Antibody variants against a YCII-related domain-containing protein

Target, a YCII-related domain-containing protein from Actinomycetes (possibly one domain of it): MQFALLYYYDPAVAGPTKEELLDWLAFDGAVRKAGAFVHEAGFHSASRARTVRVRDGKPATEQGGATGAPVLAGYYVIDVDTIEAAEGWAARIPTARYGAVEVRPIVQYDA

Starting antibody Fv (heavy chain H:, light chain L:, each numbered sequentially; target residues take no prefix): VH: EVQLVQSGAEVKKPGSSVKVSCKASGGSISGYAVSWVRQAPGQGLEWMGVILAAVNYINYAQKFQGRVTITADESTSTAYMELSSLRSEDTAVYYCARANDFRREYSGFAYWGQGTLVTVSS VL: NFMLTQPHSVSESPGKTVTISCTRSSGNIGYNGVQWYQQRPGSAPTTVIYDNSKRPSGVPDRFSGSIDSSSNSASLTISGLKTEDEADYYCQSADYDAEAGVFGGGTKLTVL

Computed backbone of the complex, before any changes:
Amino acid sequence: MQFALLYYYDPAVAGPTKEELLDWLAFDGAVRKAGAFVHEAGFHSASRARTVRVRDGKPATEQGGATGAPVLAGYYVIDVDTIEAAEGWAARIPTARYGAVEVRPIVQYDA
Amino acid sequence: EVQLVQSGAEVKKPGSSVKVSCKASGGSISGYAVSWVRQAPGQGLEWMGVILAAVNYINYAQKFQGRVTITADESTSTAYMELSSLRSEDTAVYYCARANDFRREYSGFAYWGQGTLVTVSS
Amino acid sequence: NFMLTQPHSVSESPGKTVTISCTRSSGNIGYNGVQWYQQRPGSAPTTVIYDNSKRPSGVPDRFSGSIDSSSNSASLTISGLKTEDEADYYCQSADYDAEAGVFGGGTKLTVL
């Protein structure tokens, strides 16, 4: 079963420490070594985002992300047997300690 | 616009050592994996090892363990590869390559150096 | 520890389509990403596909990458072949158990 791990950070927290970068390296290596890794993407700062809404047929574009804090920083897609296994992986993502990691089962269309 | 510029070609005798440099311009090596890859004449690409200087992570392919030393100088944005106890079979073009993500220590190269020919002959 | 196996050579005419395979001996192809590198004679390699199917900026969309889980293989497909596509092509993936980068043996593409 595939799960998205959406990781969020608190923009009031200073950038990642050297220790946090090592924890990211360890998490990424572990999920890949376990054969559970499918995909990942990290995002640039939300200040580089654009948010588009259409109201009464009129599109409008705003600077920044669609949500405030905590800020979506990226995601992983993993292939594990249960949501509990996915939660175990999510807890190892470094931003879980000061932000959040949202675990979402991915809709499957084949079989 | 990152460019990896390597040191020039070398001719070495068997039993000696060679040290190849790889300088990043228009970017940094800090926070990125830098790998070394070689290619013997008429042969394929062979991964030798990697350095992630920001966290002092270094790893070597088993074949080269004990003969290769990979280092970096972050202040000059330069990585180095030294191969000792040279044999004629070590005649190859040596490439440095840099990933574009901190988490890509073994593959996913975005930038390649121009290559350095090392010829080992008596 | 796994190996990546490529055909030694492939050939095809200008304007046609060619597919170069990369078969993984054990474990799941594509889970750690498959990269494809092009190497023209006398030149350093350049990246044409990363993360299974993504193209770096500046790589023509006639280059595409795909994964076939049933055969445990990756493929590089080049459509609208041009004479400038004549090169050696290498697949690569990370082996996180061996802590190493693994290259395929390379495929010589001849454009006739």

Every structure and effect below comes from computing and comparing predicted complexes, and none was measured.

Step 1. Is predicted binding gained or reduced with L:Y96Q? Result: Reduced, so the starting design remains the parent sequence, the best so far. In CDR-L3, the tyrosine rests against target G29, R32 and K33. The glutamine variant cannot be placed reliably on the target, which suggests that this stretch of helix needs the broad surface of a ring.

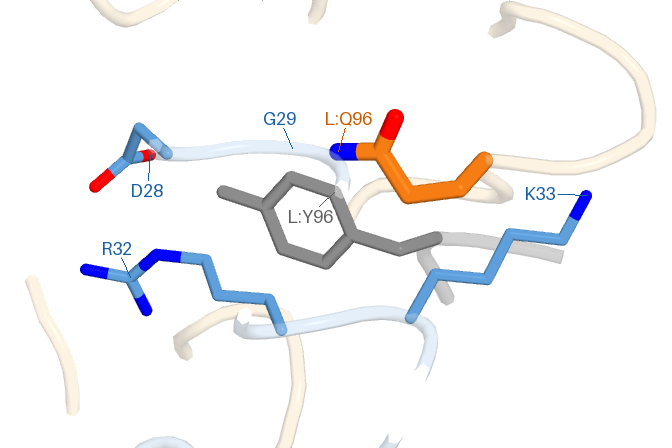
L:Y96Q near target D28, G29, R32 and K33, with the old side chain gray, the new one orange and target residues blue. These views use one predicted model apiece and draw its polar contacts as dashes; some don't hold up in repeat predictions, and the text doesn't count them.

Step 2. Claim: the H:V55K variant and the parent sequence are predicted to bind about equally. True or false? Result: False; the variant is predicted to bind worse and is dropped. The CDR-H2 valine makes a hydrophobic contact with target L22. With lysine, the binding orientation becomes uncertain, perhaps because a charge is poorly suited to this nonpolar patch.

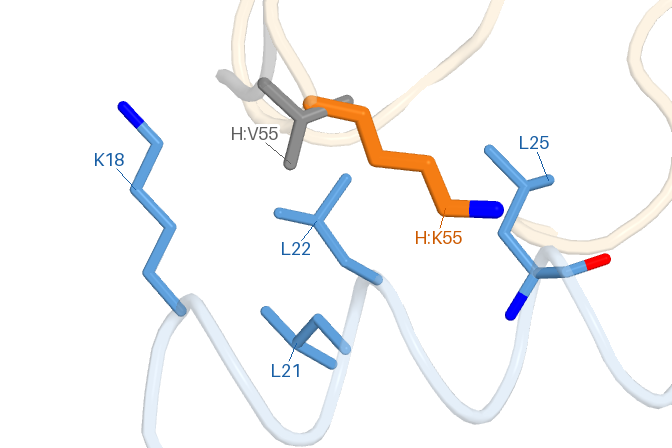
H:V55K, overlaid on the parent's pose, with target K18, L21, L22 and L25.

Step 3. Does H:V55Y/L:N28T give better predicted affinity than the parent sequence has? Result: No, poorer, and the parent stays. H:V55 touches target L22, while L:N28 in CDR-L1 only grazes target G35. The variant yields no dependable complex. Tyrosine may be too large for the valine's place, but the two changes cannot be judged separately.

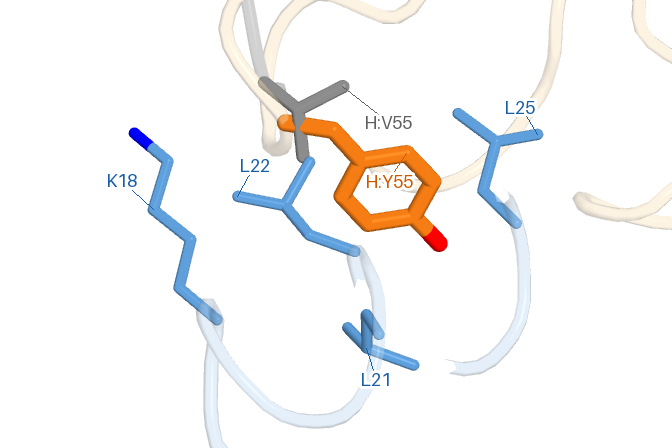
H:V55Y with target K18, L21, L22 and L25.

Step 4. Is H:E105T predicted to bind better than, worse than or the same as the parent sequence? Result: About the same, so it is not kept. The CDR-H3 glutamate lies against target L25, close to the like charge of D28. Threonine removes that charge but holds no lasting contact. Elsewhere, H:V55 reaches target L25, H:F102 reaches W24, and H:R103 hydrogen-bonds to Y7. The gains and losses may cancel.

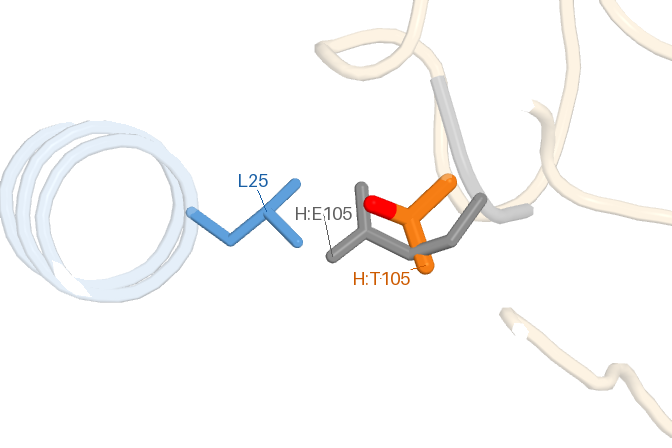
H:E105T with target L25.

Step 5. Is predicted binding gained or reduced with H:A54W/H:D101N? Result: Reduced, and both changes are dropped. H:A54 in CDR-H2 makes a backbone hydrogen bond to target K18, and H:D101 in CDR-H3 sits near the similarly negative target E40. The variant's placement is too uncertain to explain the loss. The bulk of tryptophan could outweigh any relief of repulsion, though either change may be responsible.

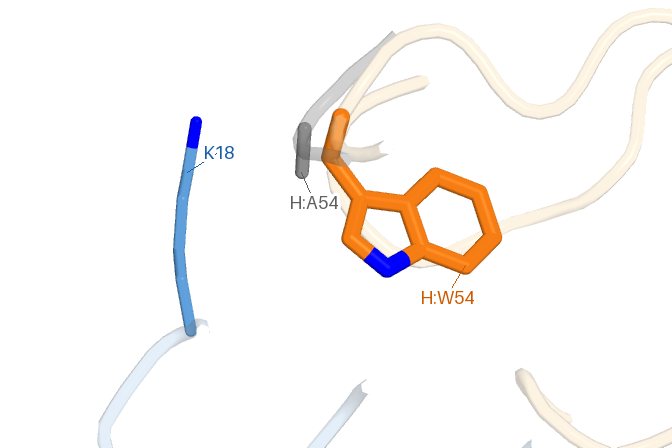
H:A54W with target K18.

Step 6. Claim: H:F102L/L:Y31R and the parent sequence have about equal predicted binding. True or false? Result: True, and the parent stays. In CDR-H3, H:F102 covers target L21 and L25, whereas leucine reaches only L21. In CDR-L1, L:Y31 lies against target G35, F37 and D79 and hydrogen-bonds to D79, whereas arginine merely brushes G35, A36 and F37. These thinner contacts do not explain the even outcome.

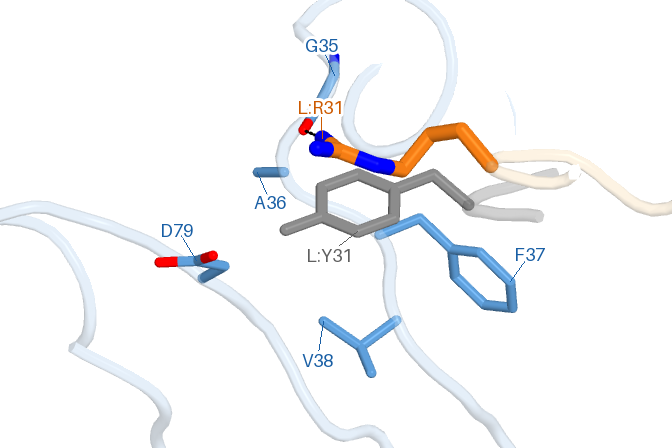
L:Y31R with target G35, A36, F37, V38 and D79.

Step 7. Does H:L52I/L:Y31R give better predicted affinity than the parent sequence has? Result: Yes, and it becomes the parent. Isoleucine in CDR-H2 keeps the leucine's contact with target L25, and H:F102 now also meets W24. This time L:R31 replaces the tyrosine's contacts with a salt bridge to target D79 and a hydrogen bond to the G35 backbone. The charge pairing plausibly helps, but neither change is tested alone.

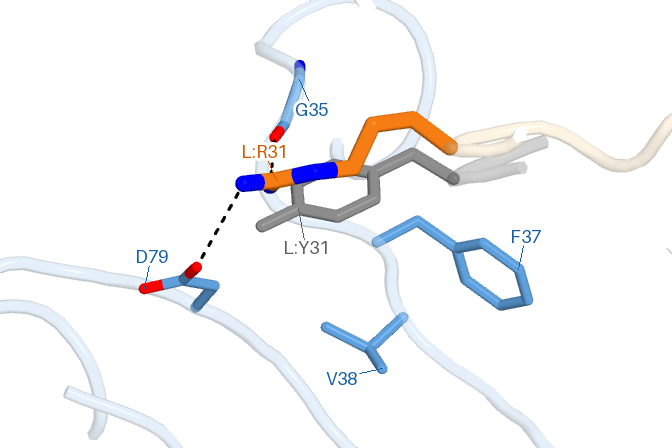
L:Y31R with target G35, F37, V38 and D79.

Step 8. Is H:G31Y/L:D97R better, worse or the same as the parent sequence in predicted binding? Result: Better, and both changes are carried forward. In CDR-H1, glycine has no stable contact, while tyrosine settles against target L21. In CDR-L3, aspartate only skims target K33, while arginine lies against it, presumably using its hydrocarbon stem since both are positive. Either added contact could account for the gain.

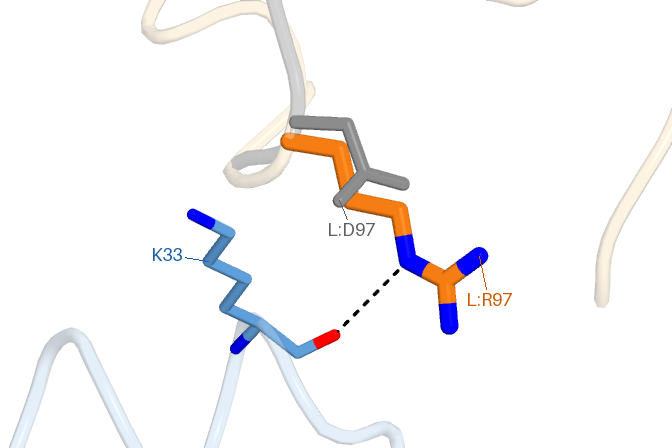
L:D97R with target K33.

Step 9. Is predicted binding gained or reduced with H:R103Y/L:R31L? Result: Reduced, so both arginines stay. H:R103 rests on target D28, forms a salt bridge with E40 and hydrogen-bonds to Y76; tyrosine instead leans on W24, L25 and D28. Leucine at L:31 trades the bonds to target G35 and D79 for contact with F37 and V38. L:N32 gains a hydrogen bond to target R32, but H:V55 loses L21 and H:F102 loses W24. The new packing apparently cannot replace the charge pairs.

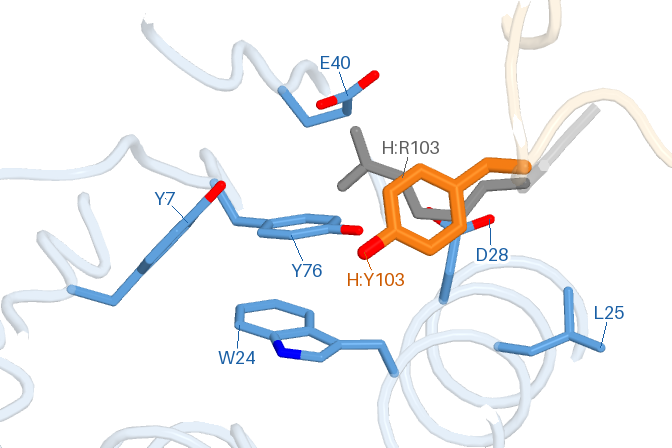
H:R103Y with target Y7, W24, L25, D28, E40 and Y76.

Step 10. Claim: H:Y31N/L:R31K is expected to bind about as well as the parent sequence. True or false? Result: False; predicted binding is worse, and the parent stays. Asparagine scarcely reaches target L21, which the tyrosine covers. Lysine keeps the hydrogen bond to the target G35 backbone and sits against that residue, but loses the D79 salt bridge despite its positive charge. Either loss may matter.

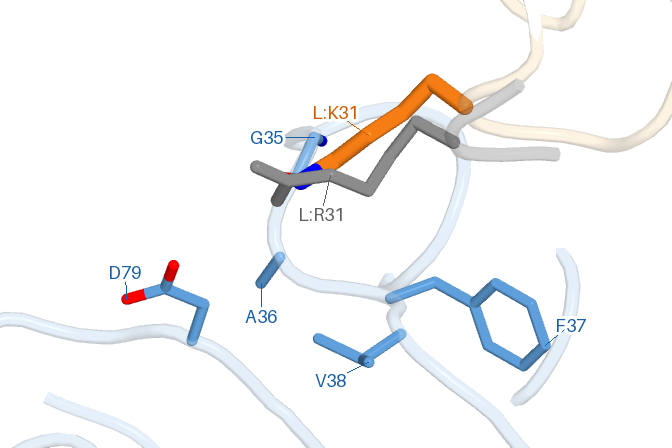
L:R31K with target G35, A36, F37, V38 and D79.

Step 11. Does H:E105Y give better predicted affinity than the parent sequence has? Result: No, poorer, and it is dropped. Tyrosine removes the like charge near target D28, contacts L25 and G29, and hydrogen-bonds to the L25 backbone. Other contacts appear, including H:Y31 with target L22, but H:V55 loses L21, H:Y57 loses L25, and H:R103 loses its bond to Y76. The ring seems to fit at its neighbours' expense.

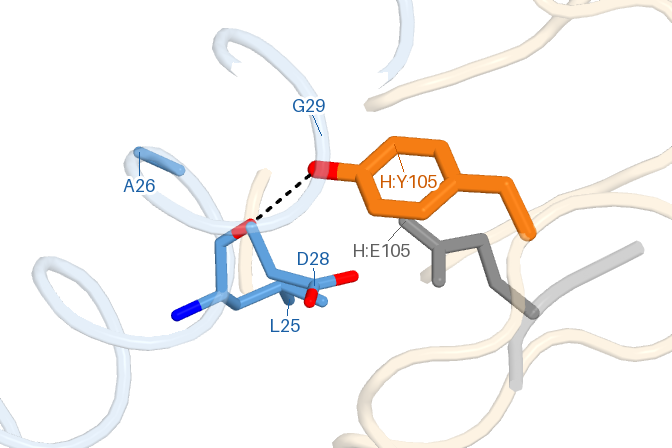
H:E105Y with target L25, A26, D28 and G29.

Step 12. Is H:E105H/L:K54Q predicted to bind better than, worse than or the same as the parent sequence? Result: Worse, so neither change is kept. Histidine sits against target L25, and the like-charge pairings of H:E105 with D28 and H:R104 with R32 disappear. In CDR-L2, glutamine gives up the lysine's faint contact with target H39. These contacts do not clearly explain the decline, although a ring at H:105 also fares poorly in step 11.

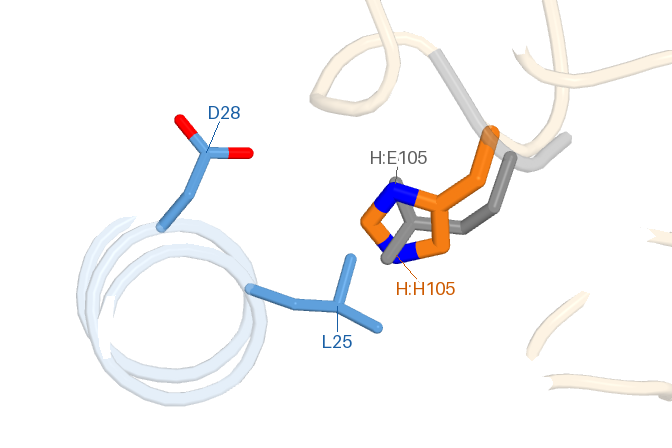
H:E105H with target L25 and D28.

Step 13. Is predicted binding gained or reduced with H:Y57M? Result: Neither; it is about unchanged, and tyrosine stays. At this CDR-H2 position both side chains rest on target L25. The contact probably calls for nonpolar surface, which methionine can supply without an aromatic ring.

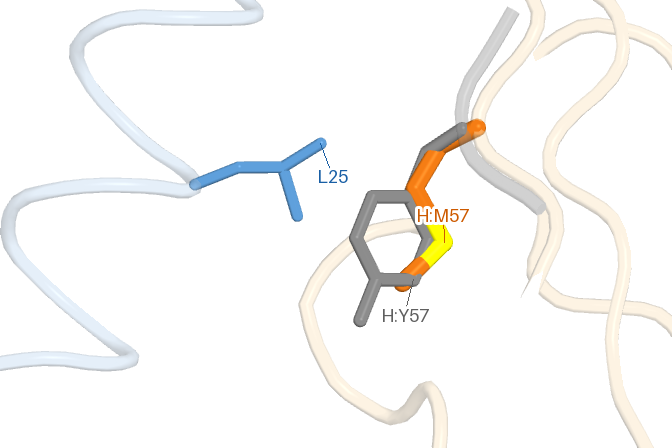
H:Y57M with target L25.

Step 14. Claim: H:E105Q and the parent sequence are predicted to bind about equally. True or false? Result: True, and glutamate stays. Glutamine has nearly the same shape, carries no charge to oppose target D28, and only grazes L25. Together with the threonine of step 4, this suggests that the repulsion costs little.

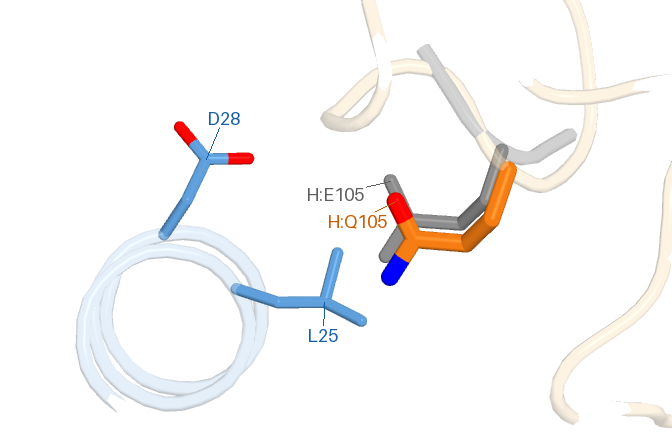
H:E105Q with target L25 and D28.

Step 15. Does L:R31L/L:Y96E give better predicted affinity than the parent sequence has? Result: No, far poorer, and the parent stays. The changes remove both the arginine bonded to target G35 and D79 and the ring lying across G29, R32 and K33, and no trustworthy arrangement emerges. Glutamate might seem a match for the positive R32 and K33, but any attraction appears insufficient. Steps 1 and 9 suggest that both changes could contribute.

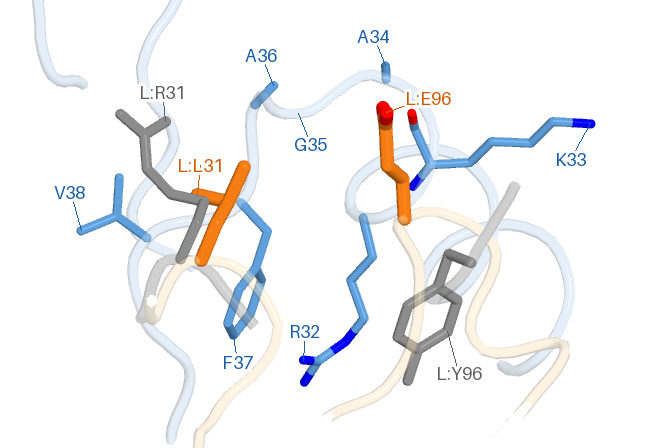
L:R31L/L:Y96E, overlaid on the parent's pose, with target R32 through V38.

Step 16. Is L:G33Y better, worse or the same as the parent sequence in predicted binding? Result: Better, and it becomes the parent. The CDR-L1 glycine makes no consistent contact. Tyrosine lies against target F37 and H39 and hydrogen-bonds to H39 and the E40 backbone, while L:R31 adds packing with G35 and V38. A ring with a polar tip seems to suit this strand, outweighing the lost contact of L:N32 with target R32 and a new like-charge approach of L:D51 to E40.

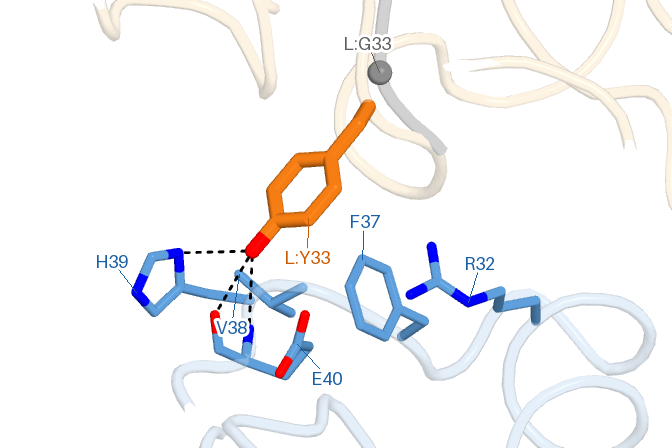
L:G33Y with target R32, F37, V38, H39 and E40.

Step 17. Is predicted binding gained or reduced with L:G30D? Result: Neither; it is about unchanged, and glycine stays. Both residues at this CDR-L1 position only skim target F37 and V38, so the added charge probably has little to interact with.

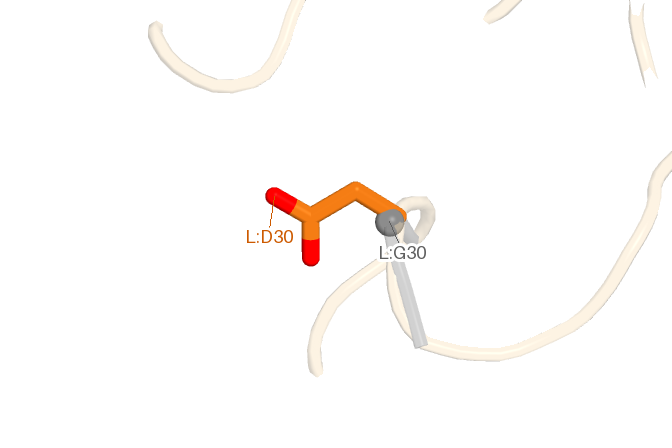
L:G30D, with no target residue near enough to be drawn.

The best design overall is the step 16 variant, carrying H:G31Y/H:L52I/L:Y31R/L:G33Y/L:D97R. It is predicted to bind far better than the start, and its interface is modelled with confidence.

Final sequence: VH: EVQLVQSGAEVKKPGSSVKVSCKASGGSISYYAVSWVRQAPGQGLEWMGVIIAAVNYINYAQKFQGRVTITADESTSTAYMELSSLRSEDTAVYYCARANDFRREYSGFAYWGQGTLVTVSS VL: NFMLTQPHSVSESPGKTVTISCTRSSGNIGRNYVQWYQQRPGSAPTTVIYDNSKRPSGVPDRFSGSIDSSSNSASLTISGLKTEDEADYYCQSADYRAEAGVFGGGTKLTVL

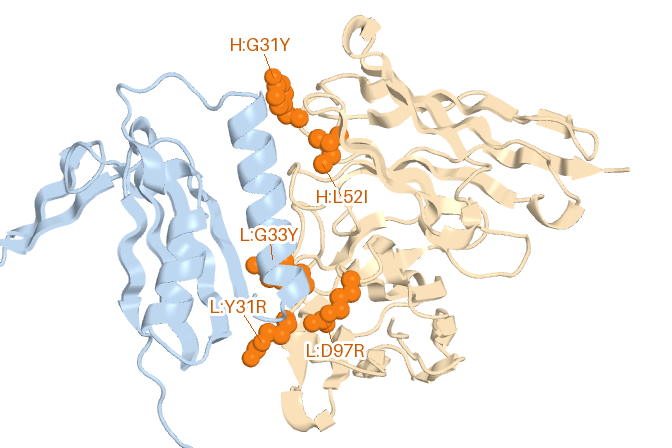
The whole final complex, with the target pale blue, the binder pale orange and side chains that differ from the start as orange spheres.

The predictions favor nonpolar cover for the target helix at L21, L22, W24 and L25, supplied by H:Y31, H:I52, H:V55, H:Y57 and H:F102, with methionine an even trade at H:57. Further along that helix they favor tyrosine at L:96 against G29, R32 and K33, with L:R97 alongside. The target's acidic residues pair with arginines: H:R103 and H:R104 with E40, and L:R31 with D79. Tyrosine at L:33 adds packing and hydrogen bonds around target H39, and is the only gain traced to a single change.

The predictions argue against lysine at H:55, glutamine at L:96 and tyrosine at H:105. Less directly, paired changes caution against bulky rings at H:54 or H:55, histidine at H:105, glutamate at L:96, and replacing H:Y31, H:R103 or L:R31. Simply neutralizing H:E105 brings no predicted benefit. The favored designs add contacts where a glycine leaves room, as at H:31 and L:33, while keeping the helix packing and salt bridges in place.